Engineer: The target is a DUF1249 domain-containing protein: MQESPKIWRLYNRLLSIAIDEFRDIVESGEIFCSNITKEPLKLRLYLCDESFIDIYYSIKGKYSYHWNRMLTHNEIYRHDNAPHFRWQKLSTFPKHFHNGSENNVISSSLSDDPETAIREFLNFVMEKLKRKN

The starting design is a 75-residue minibinder: MEKTPEELEKMDNDDLLFYFMTDVGLEETFEKTKEYFRKYKETGSKKAYRLGLAGYKVLEMFRPDLAEEGEKILN

Computed backbone of the complex, before any changes:
């Protein structure tokens, strides 16, 4: 089980992108690790408006980008590629996008390439934050 | 859909984690984690430990309070 170093390096690279290129909205980030196995579980990015983004990647290419705005807006935005039966008819299956709430699901155009995906997602977040003002 | 213990044992670790993360509610994940950890403590079953650990990792991600409670079973 030597998969942790690859995911650890990926999360550090993604954190670097978020901090270096999106400082206007990203205040800090943290890689959460398991207390028992010490394996990386997720990357969390803390945003300037007290919301946060949880990013998950597996070695097999499963992922989730989850912007949690429940504290301030009662909203979530999540791209993930879990192949749930309910989303079989989406043109992007297994990729799907929970757009504002869990049950409002549409097609996801998020890239499968992690460095591209984080930039796409953070640009979306940045645009949403601008419109609130 | 709920999977049988036999089906879960055949899933690799990546698929198992994602199953608990996406198909199983957090409260059910907690109850199953406790059940699997108890089975491990009672019998030494490595299969039970593996299943419990998958649920535990999901709890660590989303409900660390429940992960802490479940971990106490292993002590």
């Amino acid at each position: 089980m030597q998969e942790s170093p690859k995911i650890w390096r990926l999360y550090n690279r993604l954190l670097s992108i978020a901090i270096d290129e999106f400082r206007d909205i990203v205040e800090s980030g943290e890689i959460f690790c398991s207390n028992i196995t010490k394996e990386p579980l997720k990357l969390r990015l803390y945003l300037c408006d007290e919301s946060f983004i949880d990013i998950y990647y597996s070695i097999k290419g499963k992922y989730s980008y989850h912007w949690n705005r429940m504290l301030t807006h009662n909203e979530i935005y999540r791209h993930d590629n879990a192949p749930h039966f309910r989303w079989q008819k989406l043109s992007t299956f297994p990729k799907h996008f929970h757009n504002g709430s869990e049950n409002n699901v549409i097609s996801s155009s998020l890239s499968d390439d992690p460095e591209t995906a984080i930039r796409e997602f953070l640009n979306f977040v940045m645009e949403k934050l601008k419109r609130k003002n | 859909m709920e999977k049988t213990p036999e089906e879960l044992e055949k899933m690799d670790n990546d698929d198992l984690l994602f199953y608990f993360m996406t198909d199983v509610g957090l409260e059910e994940t907690f109850e199953k984690t406790k059940e699997y950890f108890r089975k491990y403590k009672e019998t030494g079953s490595k299969k039970a430990y593996r299943l419990g650990l998958a649920g535990y990792k999901v709890l660590e991600m989303f409900r660390p309070d429940l992960a802490e409670e479940g971990e106490k079973i292993l002590n």

How does it sit?

Analyst: The structures and binding effects here, however plausible, are computed rather than measured. On binder helix 2, Leu17, Phe18 and Met21 gather around target Tyr56, while Thr22 and Asp23 reach the target's Ala82 and His84. On binder helix 4, Leu53, Tyr56, Lys57, Glu60 and Met61 cover the target stretch from Ser34 to Lys42. Binder Asp12 and Asp15 form salt bridges with target Lys60.

Engineer: The first mutant takes binder Asp23 to Ser and Phe62 to Gln. Is binding up, down or flat?

Analyst: Up, by prediction, so this becomes the running best. Asp23 hydrogen-bonds to target His84, whereas serine only grazes it. Neither residue at 62 keeps a target contact. The contacts don't explain the gain, and neither substitution can be credited alone.

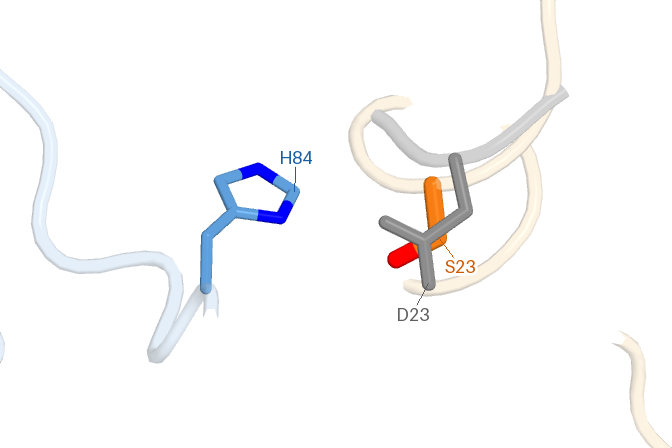
Binder Asp23 to Ser beside target His84, with the old side chain gray, the new one orange and target residues blue. Only one of the repeated predictions is pictured each time, with dashes for its possible hydrogen bonds; a bond that most other predictions lack is treated as absent in the text.

Engineer: Would Thr29 to Ile hurt how this binder sticks?

Analyst: No, it's predicted to help, and it carries forward. This helix 3 position has no lasting target contact either way, though binder Ser23 gains a hydrogen bond to target His84. The effect may be indirect, through the binder's own packing.

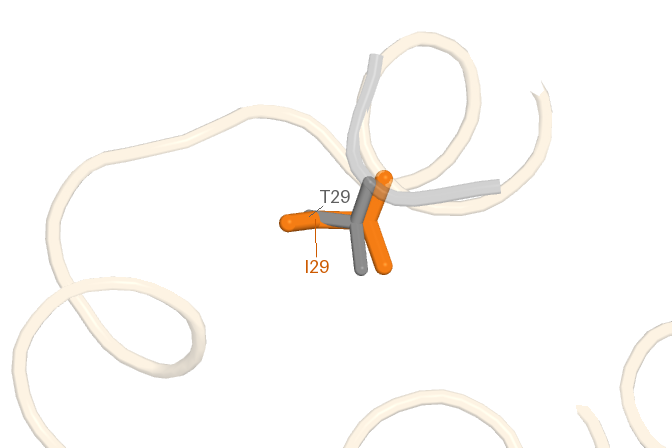
Binder Thr29 to Ile, with no target residue near enough to draw.

Engineer: Do binder Phe18 to Ile and Tyr56 to Phe leave affinity intact?

Analyst: No, predicted affinity drops sharply. In the running best, Phe18 lies against target Tyr56, Lys62, Asn81 and Ala82, and binder Tyr56 against target Ile36. The mutant cannot be placed reliably, and the missing ring and missing hydroxyl can't be judged separately.

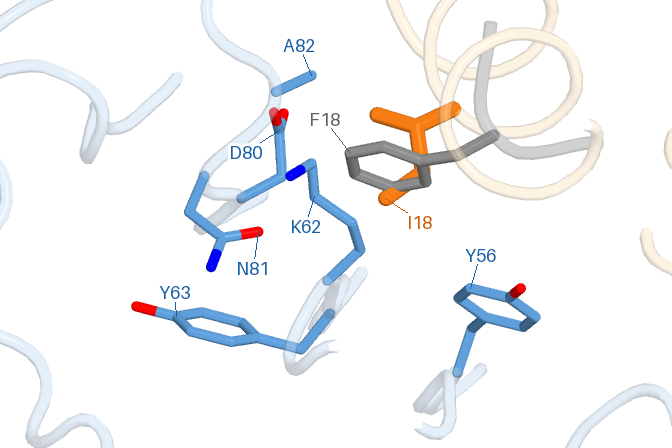
Binder Phe18 to Ile among target Tyr56, Lys62, Asn81 and Ala82.

Engineer: Does binder Lys39 to Arg sacrifice binding strength?

Analyst: No, modelled strength is about the same, and the substitution isn't kept. It preserves a positive charge on helix 3, where neither side chain steadily engages the target.

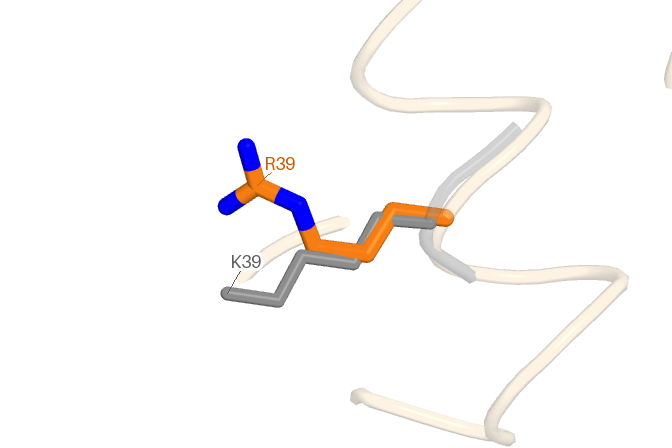
Binder Lys39 to Arg, with no target residue within drawing range.

Engineer: Say what binder Leu53 to Ser does to the interaction.

Analyst: It's predicted to loosen it greatly. Leucine rests on target Ile36 and Thr37, and the small, polar serine holds neither. Binder Glu71 also leaves target Ile36. Lost nonpolar cover probably outweighs a new hydrogen bond from binder Thr22 to target His84.

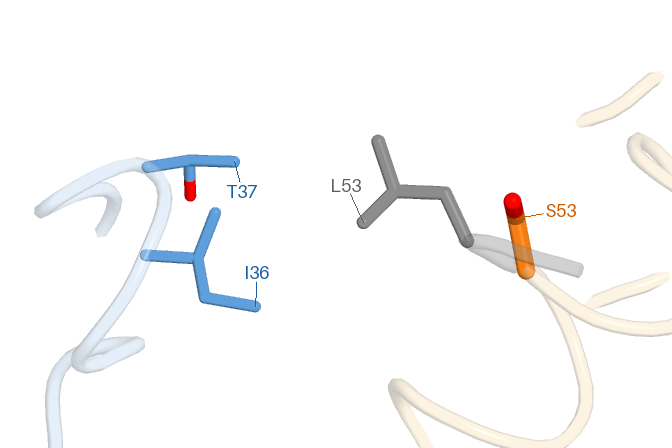
Binder Leu53 to Ser beside target Ile36 and Thr37.

Engineer: Should binder Thr22 to Ser with Tyr56 to Ala count as a gain-of-binding mutant?

Analyst: No, the computed loss is large. Thr22 sits against target Ala82 and makes a backbone hydrogen bond to target His84; serine merely brushes that histidine. Alanine at 56 hardly reaches target Ile36. Both smaller side chains give up packing, so either could be responsible.

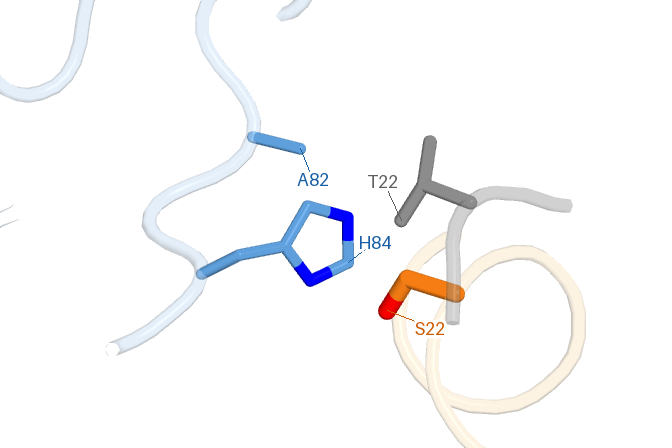
Binder Thr22 to Ser beside target Ala82 and His84.

Engineer: Up, down or flat after binder Leu74 to His?

Analyst: Down, in the prediction. On helix 5, histidine presses against target Ile36, which leucine only skims. More contact needn't help: a polar ring may suit that hydrophobic neighbour, or the binder's own interior, less well.

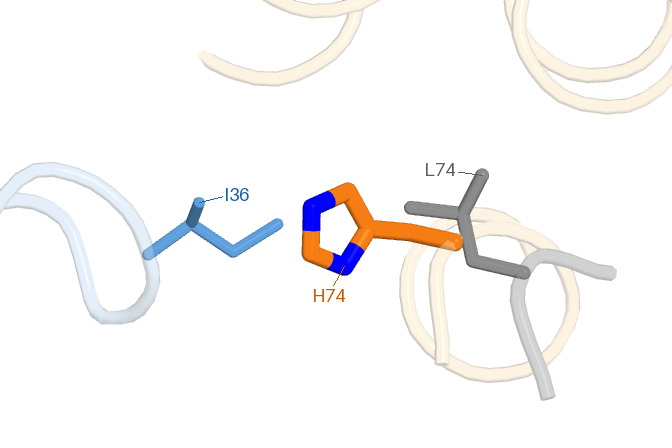
Binder Leu74 to His beside target Ile36.

Engineer: Would binder Phe18 to Ile with Leu53 to Phe hurt?

Analyst: Yes, it's predicted to hurt badly, and no dependable placement emerges. The pair alters both the ring against target Tyr56 and the leucine against target Ile36 and Thr37, so the blame can't be divided.

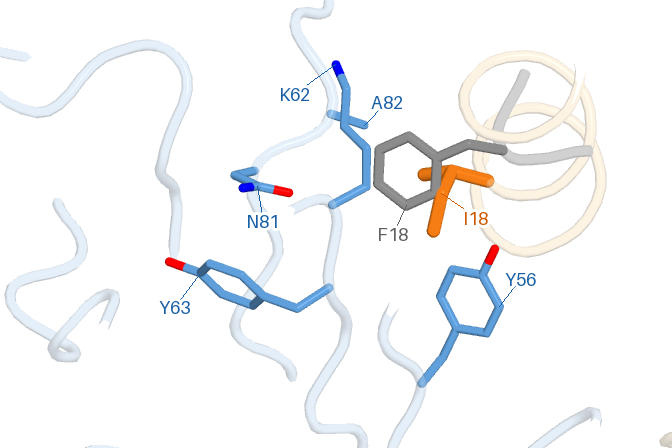
Binder Phe18 to Ile with target Tyr56, Lys62, Tyr63, Asn81 and Ala82.

Engineer: Does binder Ser23 to His leave affinity intact?

Analyst: Yes, expected affinity is roughly unchanged, and serine stays. Histidine keeps the hydrogen bond to target His84 and adds packing against it, apparently to little benefit.

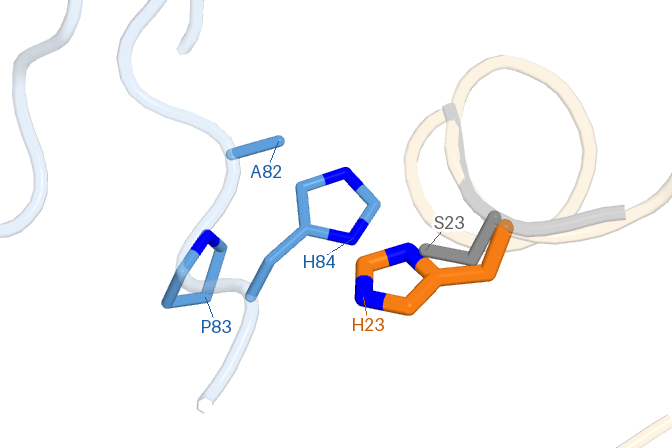
Binder Ser23 to His near target Ala82, Pro83 and His84.

Engineer: Does binder Tyr49 to Ile sacrifice strength?

Analyst: Yes, predicted strength falls. This helix 4 tyrosine lightly touches target Ile36, and isoleucine loses that contact. Binder Leu53 also comes off target Ile36 and Thr37, and binder Ser23 loses its bond to target His84. The tyrosine may help position its neighbours.

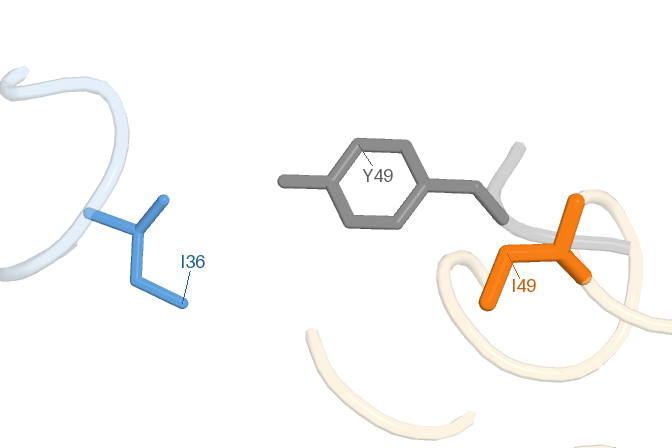
Binder Tyr49 to Ile near target Ile36.

Engineer: What do binder Phe18 to Ile and Thr22 to Met do to the interaction?

Analyst: They loosen it severely in the model. Both original residues lean on target Ala82, but the mutant's placement is too uncertain to read new contacts. Every pairing with Ile18 fares this way, which casts suspicion on it without isolating it.

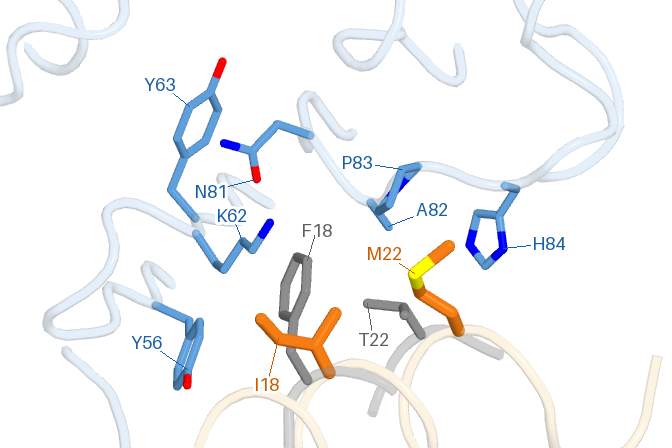
Binder Phe18 to Ile and Thr22 to Met, overlaid on the earlier pose, near target Tyr56, Lys62, Ala82 and His84.

Engineer: Is binder Thr22 to Gln a gain-of-binding mutant?

Analyst: No, it's expected to lose a great deal. Glutamine contacts target Ala82 and His84, but the hydrogen bonds to that histidine from binder positions 22 and 23 disappear. The longer side chain probably disturbs a close fit against this loop.

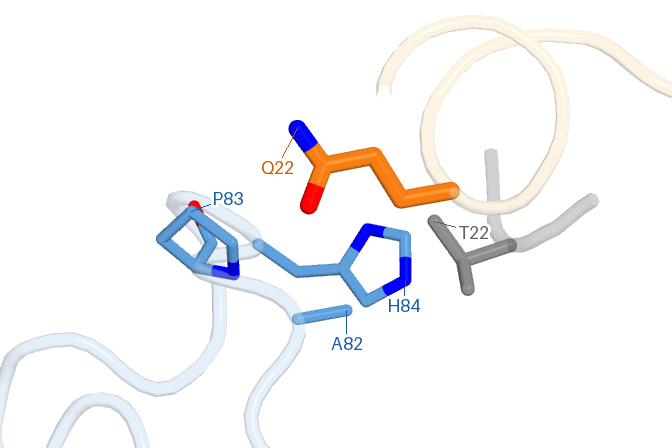
Binder Thr22 to Gln beside target Ala82, Pro83 and His84.

Engineer: Binding after binder Glu60 to Asp: up, down or flat?

Analyst: Far down, as computed. Glutamate hydrogen-bonds to target Ser34 and the Asn35 backbone, and lies against target Leu41. Aspartate holds only Asn35, and binder Asp14 and Thr22 lose contacts too. With the charge unchanged, the missing carbon of reach seems to matter.

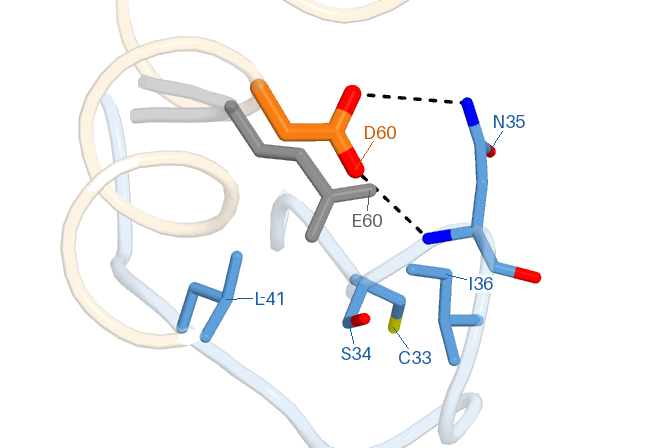
Binder Glu60 to Asp near target Ser34, Asn35 and Leu41.

Engineer: Would binder Met21 to Ile with Thr22 to Asp hurt?

Analyst: Yes, the predicted damage is large, with no trustworthy pose. Met21 normally meets target Tyr56, and Thr22 target Ala82. Branching at 21 or a negative charge at 22 might fit poorly, but neither is tested alone.

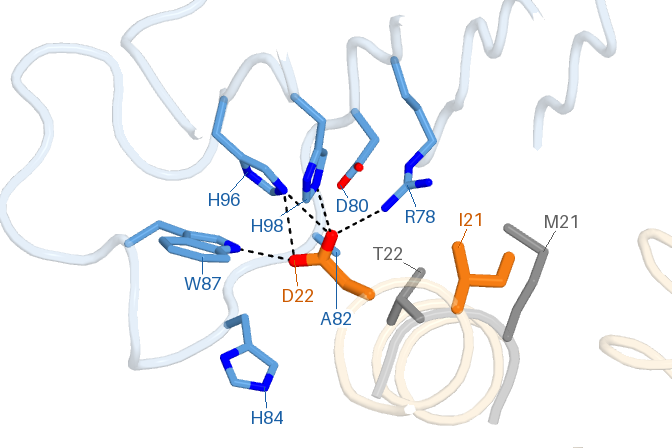
Binder Thr22 to Asp and Met21 to Ile near target Arg78, Asp80, Ala82 and His84.

Engineer: Does binder Leu17 to Tyr leave affinity unchanged?

Analyst: No, predicted affinity rises greatly, making this the running best. Leucine contacts target Tyr56, while tyrosine spans both that residue and target Leu41. Binder Tyr19 also gains target His84, and binder Met61 gains target Phe32. The broader packing seems to outweigh the costs: binder Thr22 loses its backbone hydrogen bond, and binder Asp14 gives up contacts with target Ser58 and Lys60 and nears the like-charged target Glu39.

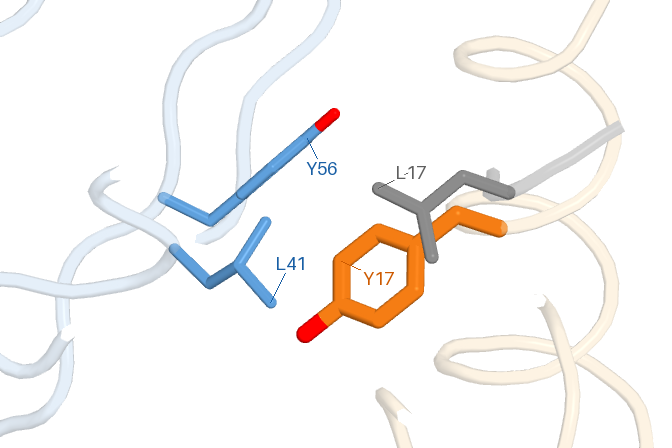
Binder Leu17 to Tyr beside target Leu41 and Tyr56.

Engineer: Do binder Phe18 to Val and Glu60 to Asp sacrifice strength?

Analyst: Yes, modelled strength falls steeply, and the binder sits differently. Valine touches only target Lys62 and Pro83. Asp60 leaves target Ser34 and Asn35 for a salt bridge with target Lys42, near the like-charged target Asp54. Since Asp60 is already damaging alone, valine's share is unclear.

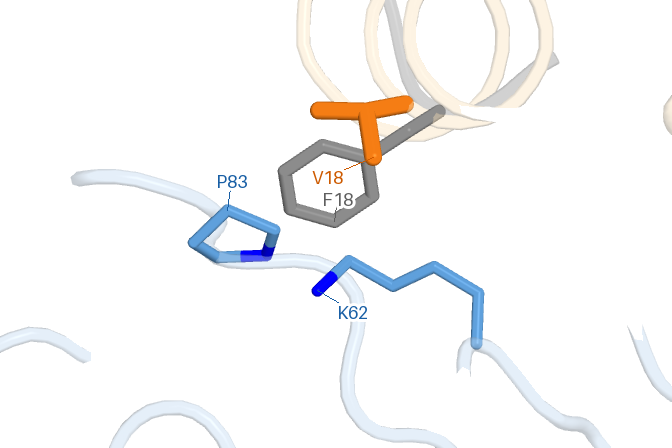
Binder Phe18 to Val near target Lys62 and Pro83, with the old binder overlaid on the new pose.

Engineer: Say what binder Phe18 to Glu does to the interaction.

Analyst: It's predicted to loosen it drastically. The ring contacts target Tyr56, Lys62, Tyr63, Asn81 and Ala82, whereas glutamate retains only Lys62. The pose shifts, and binder Tyr17 loses target Leu41. A carboxylate seems a poor substitute for a broad nonpolar face here.

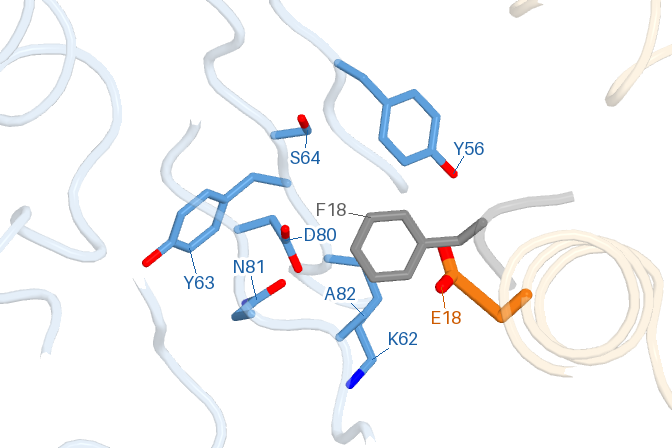
Binder Phe18 to Glu among target Tyr56, Lys62, Tyr63, Asn81 and Ala82.

Engineer: Should binder Asp15 to Gln with Phe18 to Met count as a gain?

Analyst: No, it's expected to lose binding. Neutral glutamine gives up the salt bridge to target Lys60. Methionine keeps most of the ring's partners, trading target Asn81 for Asp80, while binder Tyr19 loses target His84. Either substitution could account for the drop.

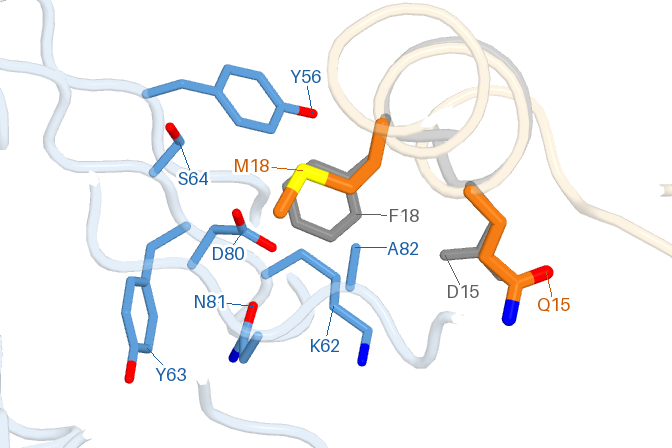
Binder Phe18 to Met and Asp15 to Gln, with target Tyr56, Lys62, Tyr63, Asp80 and Ala82.

Engineer: Which design is best overall?

Analyst: The one carrying binder Leu17 to Tyr, Asp23 to Ser, Thr29 to Ile and Phe62 to Gln. It is predicted to bind far better than the start, with a confidently modelled interface: MEKTPEELEKMDNDDLYFYFMTSVGLEEIFEKTKEYFRKYKETGSKKAYRLGLAGYKVLEMQRPDLAEEGEKILN

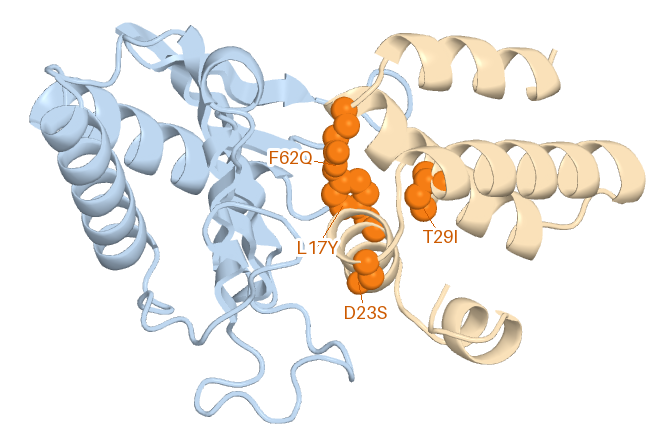
The final complex, with the target pale blue, the binder pale orange and side chains that differ from the start as orange spheres.

Engineer: What does this target want from a binder?

Analyst: The predictions favor aromatic rings at binder positions 17 and 18 around target Tyr56, with Tyr17 also reaching target Leu41. Against the target's Ala82 to His84 loop, they favor compact threonine at binder 22 and a hydrogen-bonding serine or histidine at 23. On binder helix 4, they favor hydrophobic Leu53 over target Ile36 and Thr37, Tyr49 apparently supporting it, and Glu60 long enough to reach target Ser34. Binder Ile29 helps without steady target contact. Binder Asp15, Met21 and Tyr56 look worth keeping, though they change only in paired substitutions.

The predictions argue against giving up the ring at binder 18, lengthening 22, shortening 60, or putting serine at 53 or histidine at 74.